# A nanobody against Spirochaetaceae acylphosphatase

Target acylphosphatase: MNGDATTHEAFEAVVRGRVQGVGFRYSTRRVALRQGLVGWVMNNSDGSVQVYAEGPPEALQKLESFLREGPPAGVVTACSIVSRPLPAGRFTTFSIRHG

Starting nanobody, numbered sequentially along the chain: QVQLQESGGGLVQPGGSLRLSCAASGRTSDIVVASWFRQAPGKEREFVAVAMLLTGYTFYADSVQGRFTVSRDDAKNTVYLQMNSLKPEDTAVYYCAIDLLDNPADDYGYWGQGTQVTVSA

Here is the predicted structure of the unmutated complex.
Amino acid sequence: MNGDATTHEAFEAVVRGRVQGVGFRYSTRRVALRQGLVGWVMNNSDGSVQVYAEGPPEALQKLESFLREGPPAGVVTACSIVSRPLPAGRFTTFSIRHG
Amino acid sequence: QVQLQESGGGLVQPGGSLRLSCAASGRTSDIVVASWFRQAPGKEREFVAVAMLLTGYTFYADSVQGRFTVSRDDAKNTVYLQMNSLKPEDTAVYYCAIDLLDNPADDYGYWGQGTQVTVSA
């Protein structure tokens, strides 16, 4: 990454529980953008929330902490996280996807 | 509401420089990402550069790396794209786009109308 002194990493997460319809996607996006992360969050048809994020490891750790806690209206029962190879230049913000 | 006003486009010879401006007005306190995209005739819009405004992180497409620089002037709510060593393949309409912290759903909430950059001998 140009002009950046930190190494970037990526992960994908699947969050389960009462996690749809509780502001999870908006809260995830807020946390990600405040930490300088790019990627996306979406509702899966099975009721889970799926997240892809790229950025510095410390920012990713903060997002992971949020995903395991969830927003006040939600209940997180499981959060699975898998590291991903970093794709160059595909994302420039942190979006909410719809499918 | 946020309004974007782009300026600085024009005709320039290969090897020349231009500075594009994207001035934001309205509700600007929530802007967190500012980006530049470009679209050449007959091609899809492509990413050029981004600034993550809360962290200061910037990121560039490979084709412009080392030639283009994003910067900002917080006093004027303005983001700049400094374009050096311009090449004919940089010819395109350049768009700025911003994302707000509270944008409910989409990738970018607001787009400029574009400014033409033409690089020819």
């Amino acid at each position: 990454m140009n002009g950046d002194a930190t190494t970037h990493e990526a992960f994908e997460a699947v969050v389960r529980g009462r996690v749809q319809g509780v502001g999870f996607r908006y809260s995830t996006r807020r946390v990600a953008l405040r930490q300088g992360l790019v990627g996306w969050v979406m509702n899966n048809s099975d009721g889970s929330v799926q997240v892809y994020a790229e950025g510095p490891p410390e920012a990713l750790q903060k997002l992971e902490s949020f995903l395991r806690e969830g927003p006040p209206a939600g209940v997180v029962t499981a959060c699975s996280i898998v590291s991903r190879p970093l794709p160059a230049g595909r994302f420039t913000t942190f979006s909410i996807r719809h499918g | 509401q946020v309004q974007l006003q782009e300026s600085g486009g024009g005709l320039v010879q290969p090897g020349g420089s231009l500075r594009l401006s994207c001035a934001a007005s309205g509700r600007t306190s929530d802007i967190v990402v500012a980006s530049w995209f470009r679209q050449a005739p007959g091609k899809e819009r492509e990413f050029v550069a981004v600034a993550m405004l809360l962290t200061g992180y910037t990121f560039y497409a490979d084709s412009v790396q080392g030639r283009f620089t994003v910067s900002r002037d917080d006093a004027k709510n303005t983001v700049y794209l400094q374009m050096n060593s311009l090449k004919p393949e940089d010819t395109a309409v350049y768009y700025c786009a911003i994302d707000l912290l509270d944008n409910p759903a989409d990738d970018y909430g607001y787009w400029g109308q574009g400014t033409q950059v033409t690089v020819s001998a």

All structures and binding outcomes here are computed predictions, untested by experiment.

## Contacts across the three CDRs

The binder's Leu54 packs on target Arg34, while its Asp99 forms a salt bridge with target Arg29 and a hydrogen bond with target Thr93. True or false: Leu54Asp with Asp99Glu is predicted to bind less well than the incumbent, the best design so far?

True, far less well. No reliable pose emerges, and either substitution could be responsible.

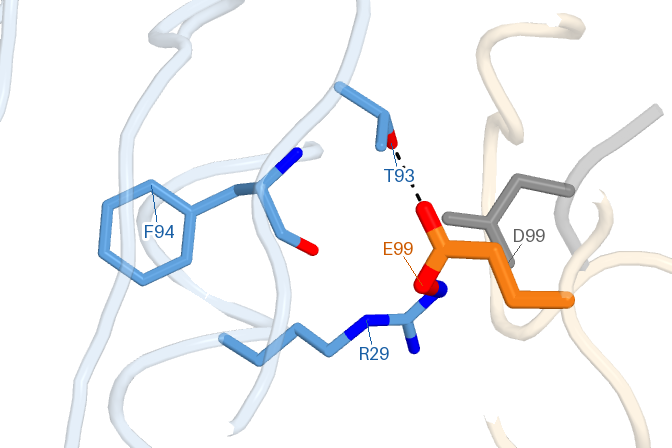
Asp99Glu near Arg29, Thr93 and Phe94, with the old side chain gray, the new one orange and target residues blue. Dashes in these pictures mark polar contacts in a single prediction; only those that persist from model to model count as bonds in the text.

Binder Asp107, in CDR3, makes no steady target contact. Is Asp107Leu predicted to be better, worse or a tie?

Worse, with no dependable pose. Lost contacts cannot explain this; the loop may need a polar residue here.

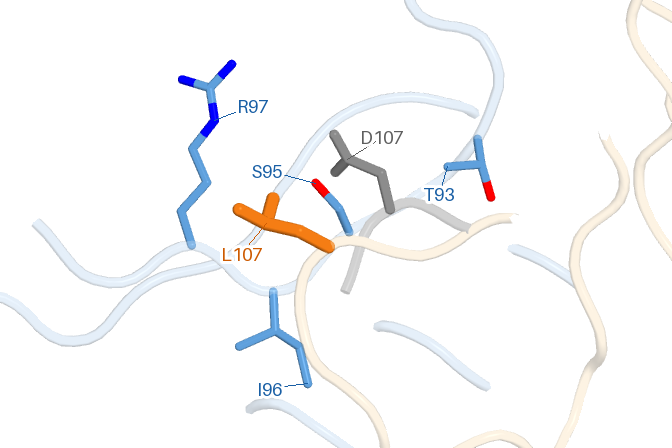
Asp107Leu near target Thr93, Ser95 and Ile96.

Binder Phe59, in CDR2, also lacks a lasting contact. For predicted binding, is Phe59Leu an improvement or a regression?

Neither, so the incumbent stays. Leucine only grazes target Gly3 and Phe91, and the ring appears dispensable.

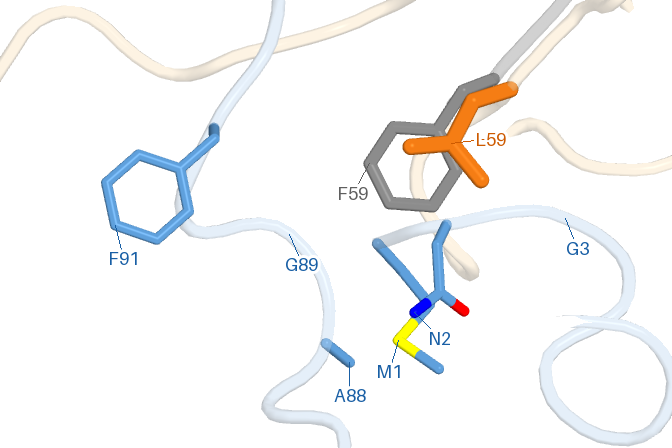
Phe59Leu near target Gly3 and Phe91.

Binder Ser35, in CDR1, brushes target Thr92, and CDR3's Asp102 forms a salt bridge with target Arg30. Is it true that Ser35His with Asp102Trp weakens predicted binding?

Yes, greatly, and the pose becomes uncertain. Tryptophan cannot keep the salt bridge and histidine may crowd Thr92, but their effects are not separated.

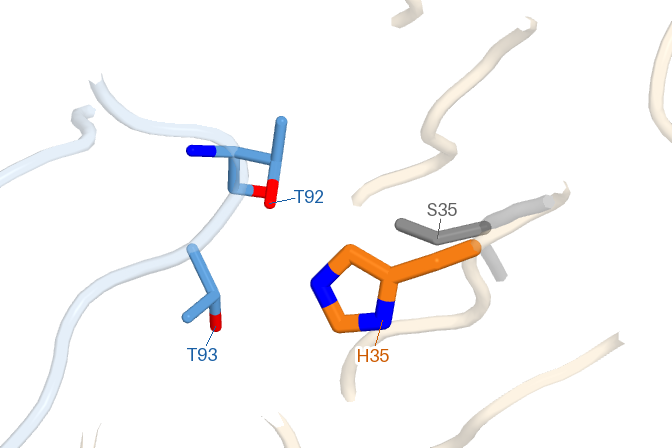
Ser35His near target Thr92 and Thr93.

## CDR2 and the target's loops and helix

Binder Tyr57 packs on target His8 and hydrogen-bonds to it. Which fits the prediction for Tyr57Phe: better, worse or tie?

A tie, and it is not kept. The ring packs on target Gly36 and Pro56 instead, suggesting that the hydroxyl is optional.

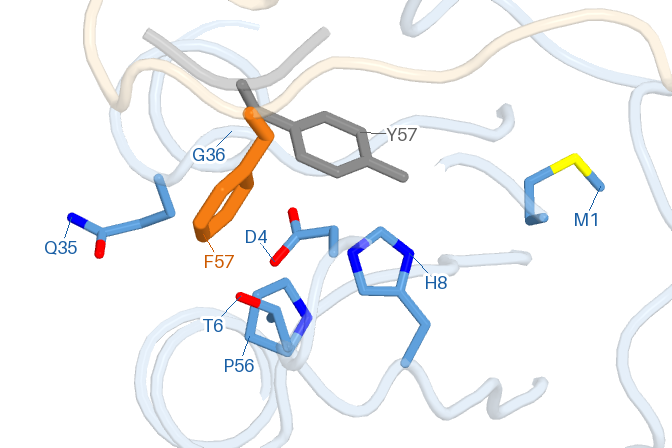
Tyr57Phe near target His8, Gly36 and Pro56.

Binder Leu54 rests on target Arg34, and binder Asp107 has no steady partner. Does Leu54Ser with Asp107Asn advance or set back predicted binding?

It performs on par and is dropped. Serine still packs on Arg34 and hydrogen-bonds to the backbone of target Leu33 and Arg34, while asparagine skims target Thr93 and Ser95. Binder Leu101 gains a backbone hydrogen bond with target Arg29. Position 107 may need polarity more than charge.

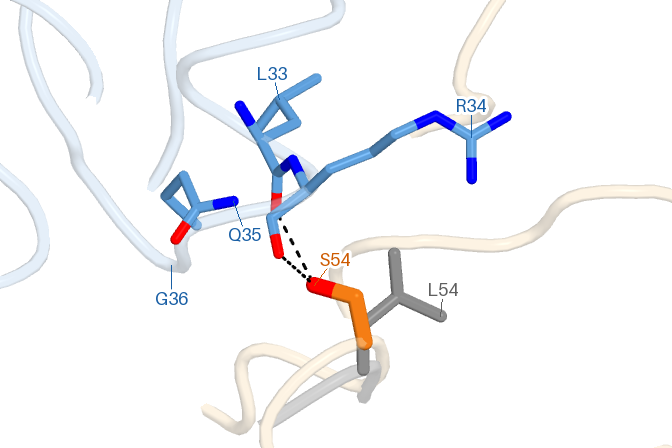
Leu54Ser near target Leu33 and Arg34.

Binder Met52 packs on target Gly36 and Val38. True or false: Met52Phe is expected to bind less well than the incumbent?

True. No convincing pose is found, perhaps because a rigid ring cannot fit where flexible methionine does.

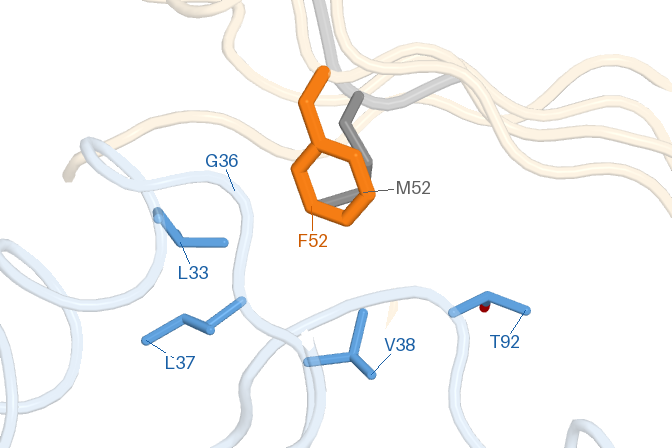
Met52Phe near target Gly36 and Val38.

Would Leu54Tyr, replacing the binder leucine on target Arg34, be rated better, worse or tied in the prediction?

Tied, leaving the incumbent in place. Tyrosine covers target Leu33 as well as Arg34, but binder Asp102 loses its salt bridge with target Arg30, and binder Asn103 its backbone hydrogen bond with target Arg29. Gains and losses may cancel.

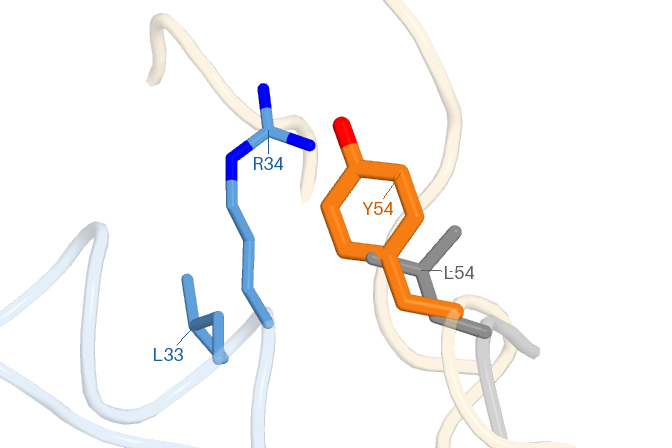
Leu54Tyr near target Leu33 and Arg34.

## The patch around target Arg29 and Thr92

Binder Asp99 links target Arg29 and Thr93. Is Asp99Glu alone a predicted improvement or regression?

A large regression, without a reliable pose. The charge is unchanged, so the extra methylene probably pushes the carboxylate out of register with its partners. This substitution could by itself account for the earlier result with Leu54Asp.

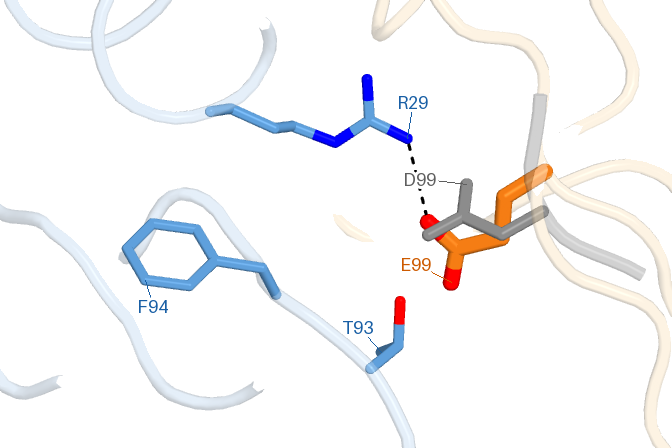
Asp99Glu near target Arg29 and Thr93.

Binder Ser35 lightly touches target Thr92, while binder Phe59 holds no steady contact. True or false: Ser35Ile with Phe59Tyr lowers predicted binding?

True, sharply, and the model settles on no firm pose. Bulk at position 35 is again a suspect, though tyrosine may contribute.

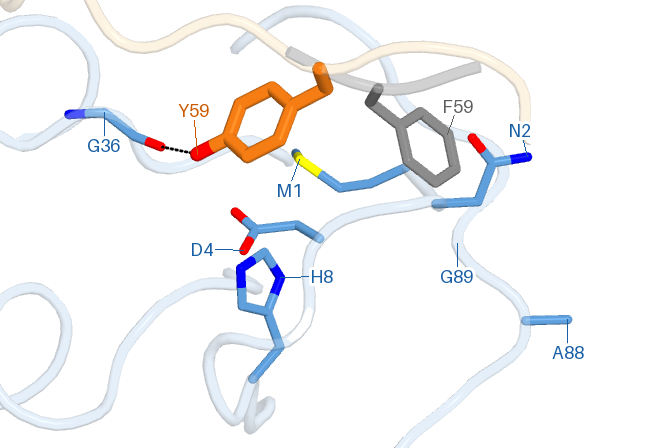
Phe59Tyr near target Asn2, Ala88 and Gly89.

## CDR2, CDR3 and their neighbors on the target

Binder Leu54 sits on target Arg34, and binder Leu101 on target Arg30 and Leu33. How is Leu54Val with Leu101Val expected to rank: better, worse or level?

Better, and this mutant becomes the incumbent. Val54 packs on target Arg34 and Gly36, and Val101 on target Arg30 and Arg34. Backbone hydrogen bonding with target Arg29 passes from binder Leu100 and Asn103 to Ala105. Binder Asp106 pairs backbones with target Ile96, and binder Tyr60 reaches target Asn2. Shorter side chains may let the loops reseat against the helix and strand, though neither valine can be credited alone.

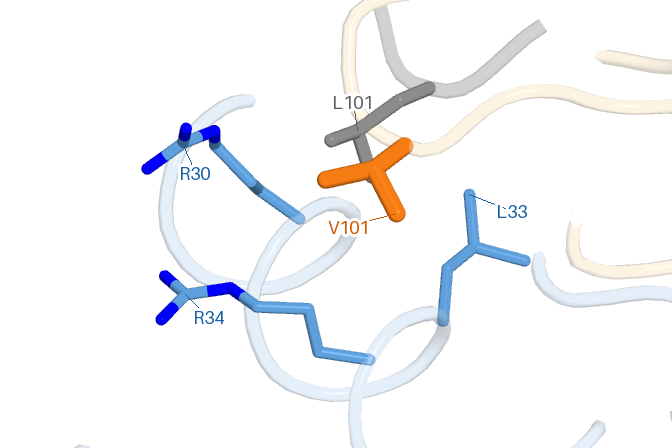
Leu101Val near target Arg30, Leu33 and Arg34.

Binder Ser35 grazes target Thr92, and binder Tyr57 packs on target His8. Is Ser35Asp with Tyr57Arg a gain or a loss in predicted binding?

A heavy loss, with no trustworthy pose. A charge at either site could be disruptive, and the contacts do not say which.

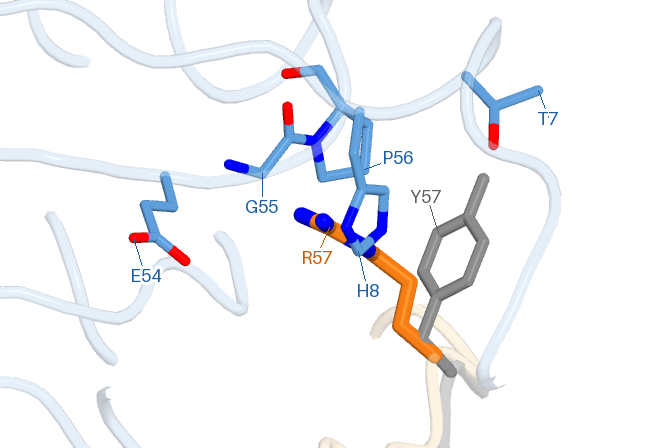
Tyr57Arg, laid onto the incumbent's pose, near target His8, Glu54 and Pro56.

Binder Leu100 now makes only faint contact with target Arg29 and Leu33. True or false: with Leu100Gly, predicted binding falls below the incumbent's?

False; it improves, and glycine is carried forward. The faint contacts persist, and binder Tyr57 gains packing on target Asp4. This explains little, but glycine may let CDR3 bend more comfortably.

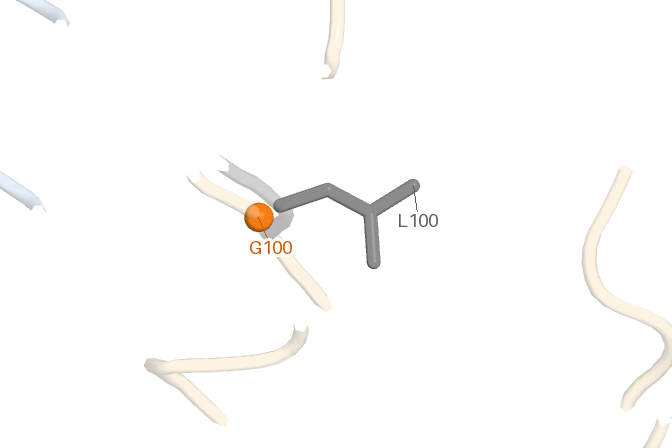
Leu100Gly, with no target residue close enough to be drawn.

Binder Met52 now packs on target Val38. Does the prediction put Met52Gln ahead, behind or level?

Ahead, making it the incumbent. Glutamine packs on target Gly36 instead, while binder Tyr57 lets go of target Asp4. The contacts offer no clear reason, although glutamine shares methionine's slim, flexible shape.

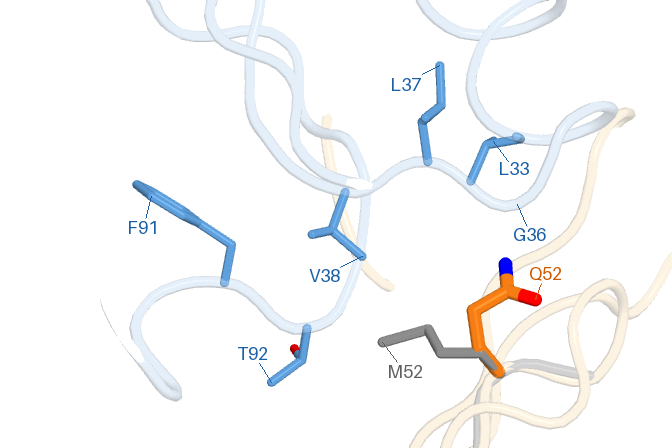
Met52Gln near target Gly36 and Val38.

Binder Tyr57 packs on target Gly3 and His8. Binder Asp106 pairs backbones with target Ile96, hydrogen-bonds to target His98 and packs on both. Is Tyr57Arg with Asp106Glu a predicted improvement or regression?

A large regression. Arginine packs on His8 and hydrogen-bonds to it, but Glu106 leaves Ile96 and His98, taking over binder Ala105's backbone hydrogen bond with target Arg29. Binder Asp107 gains a salt bridge with Arg29, while binder Gln52 and Asp99 lose packing on target Gly36 and Leu33, respectively. Losing the strand pairing is a plausible cause, though Arg57 appears in both this mutant and another poor one.

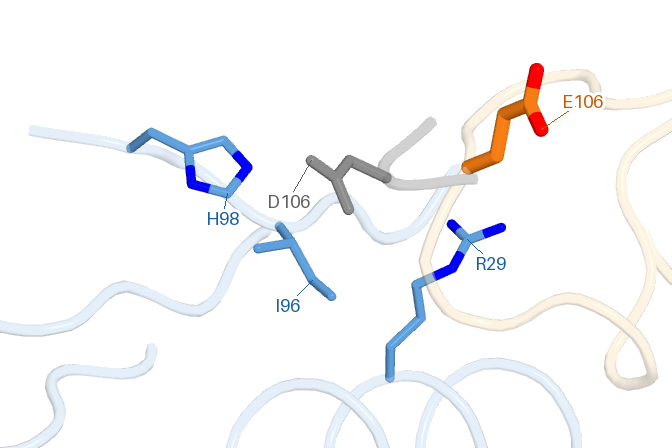
Asp106Glu near target Arg29, Ile96 and His98.

Binder Gln52 lies on target Gly36, and binder Phe59 now on target Gly89. Is it true that Gln52Leu with Phe59Ser is expected to bind less well?

No, it binds better in the prediction, and both are kept. Leu52 packs on target Val38, Ser59 hydrogen-bonds to target Arg90, and framework Phe47 also packs on Arg90. Binder Thr55 loses its packing on target Gly36, as does binder Asp99 on target Leu33. Leucine suits nonpolar Val38 and serine may make room for Arg90, but their shares are unknown.

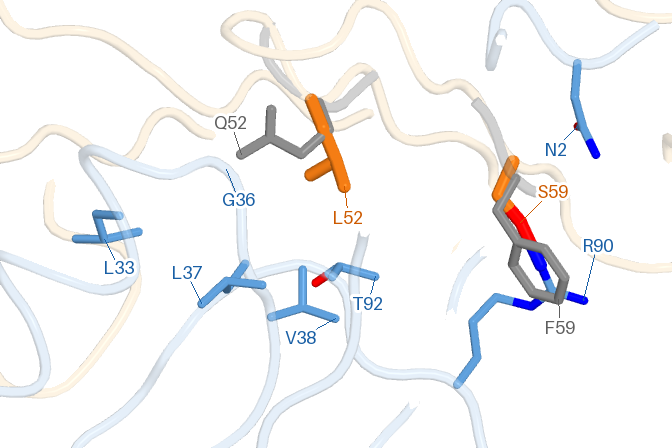
Gln52Leu and Phe59Ser near target Val38, Arg90 and Thr92.

## The interface as a whole

Which design is best overall? The last mutant, which differs from the start by Met52Leu, Leu54Val, Phe59Ser, Leu100Gly and Leu101Val. It is predicted to bind far better, with moderate confidence in the interface.

Its sequence: QVQLQESGGGLVQPGGSLRLSCAASGRTSDIVVASWFRQAPGKEREFVAVALLVTGYTSYADSVQGRFTVSRDDAKNTVYLQMNSLKPEDTAVYYCAIDGVDNPADDYGYWGQGTQVTVSA

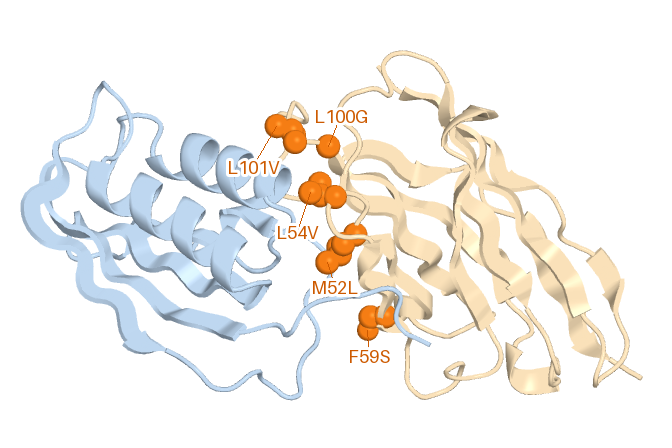
The final complex, with the target pale blue, the binder pale orange and side chains that differ from the start as orange spheres.

What does this target want from a binder? The predictions favor short acidic side chains in CDR3: Asp99 for target Arg29 and Thr93, Asp102 for target Arg30, and Asp106 for target Ile96 and His98. They favor compact hydrophobic residues, Val32, Val54 and Val101, along the target's stretch from Arg30 to Gly36, with glycine at binder position 100. Binder Val33, Phe47, Val50 and Tyr108 cover target Thr92 and Thr93, though they were never varied. In CDR2, the favored set is leucine at 52 on target Val38, an aromatic ring at 57 near target His8, and serine at 59 for target Arg90.

The predictions argue against glutamate at binder position 99, phenylalanine at 52 and leucine at 107. Replacing binder Ser35, Asp102 or Asp106, or putting arginine at 57, also looks risky, although those substitutions were tested only in pairs.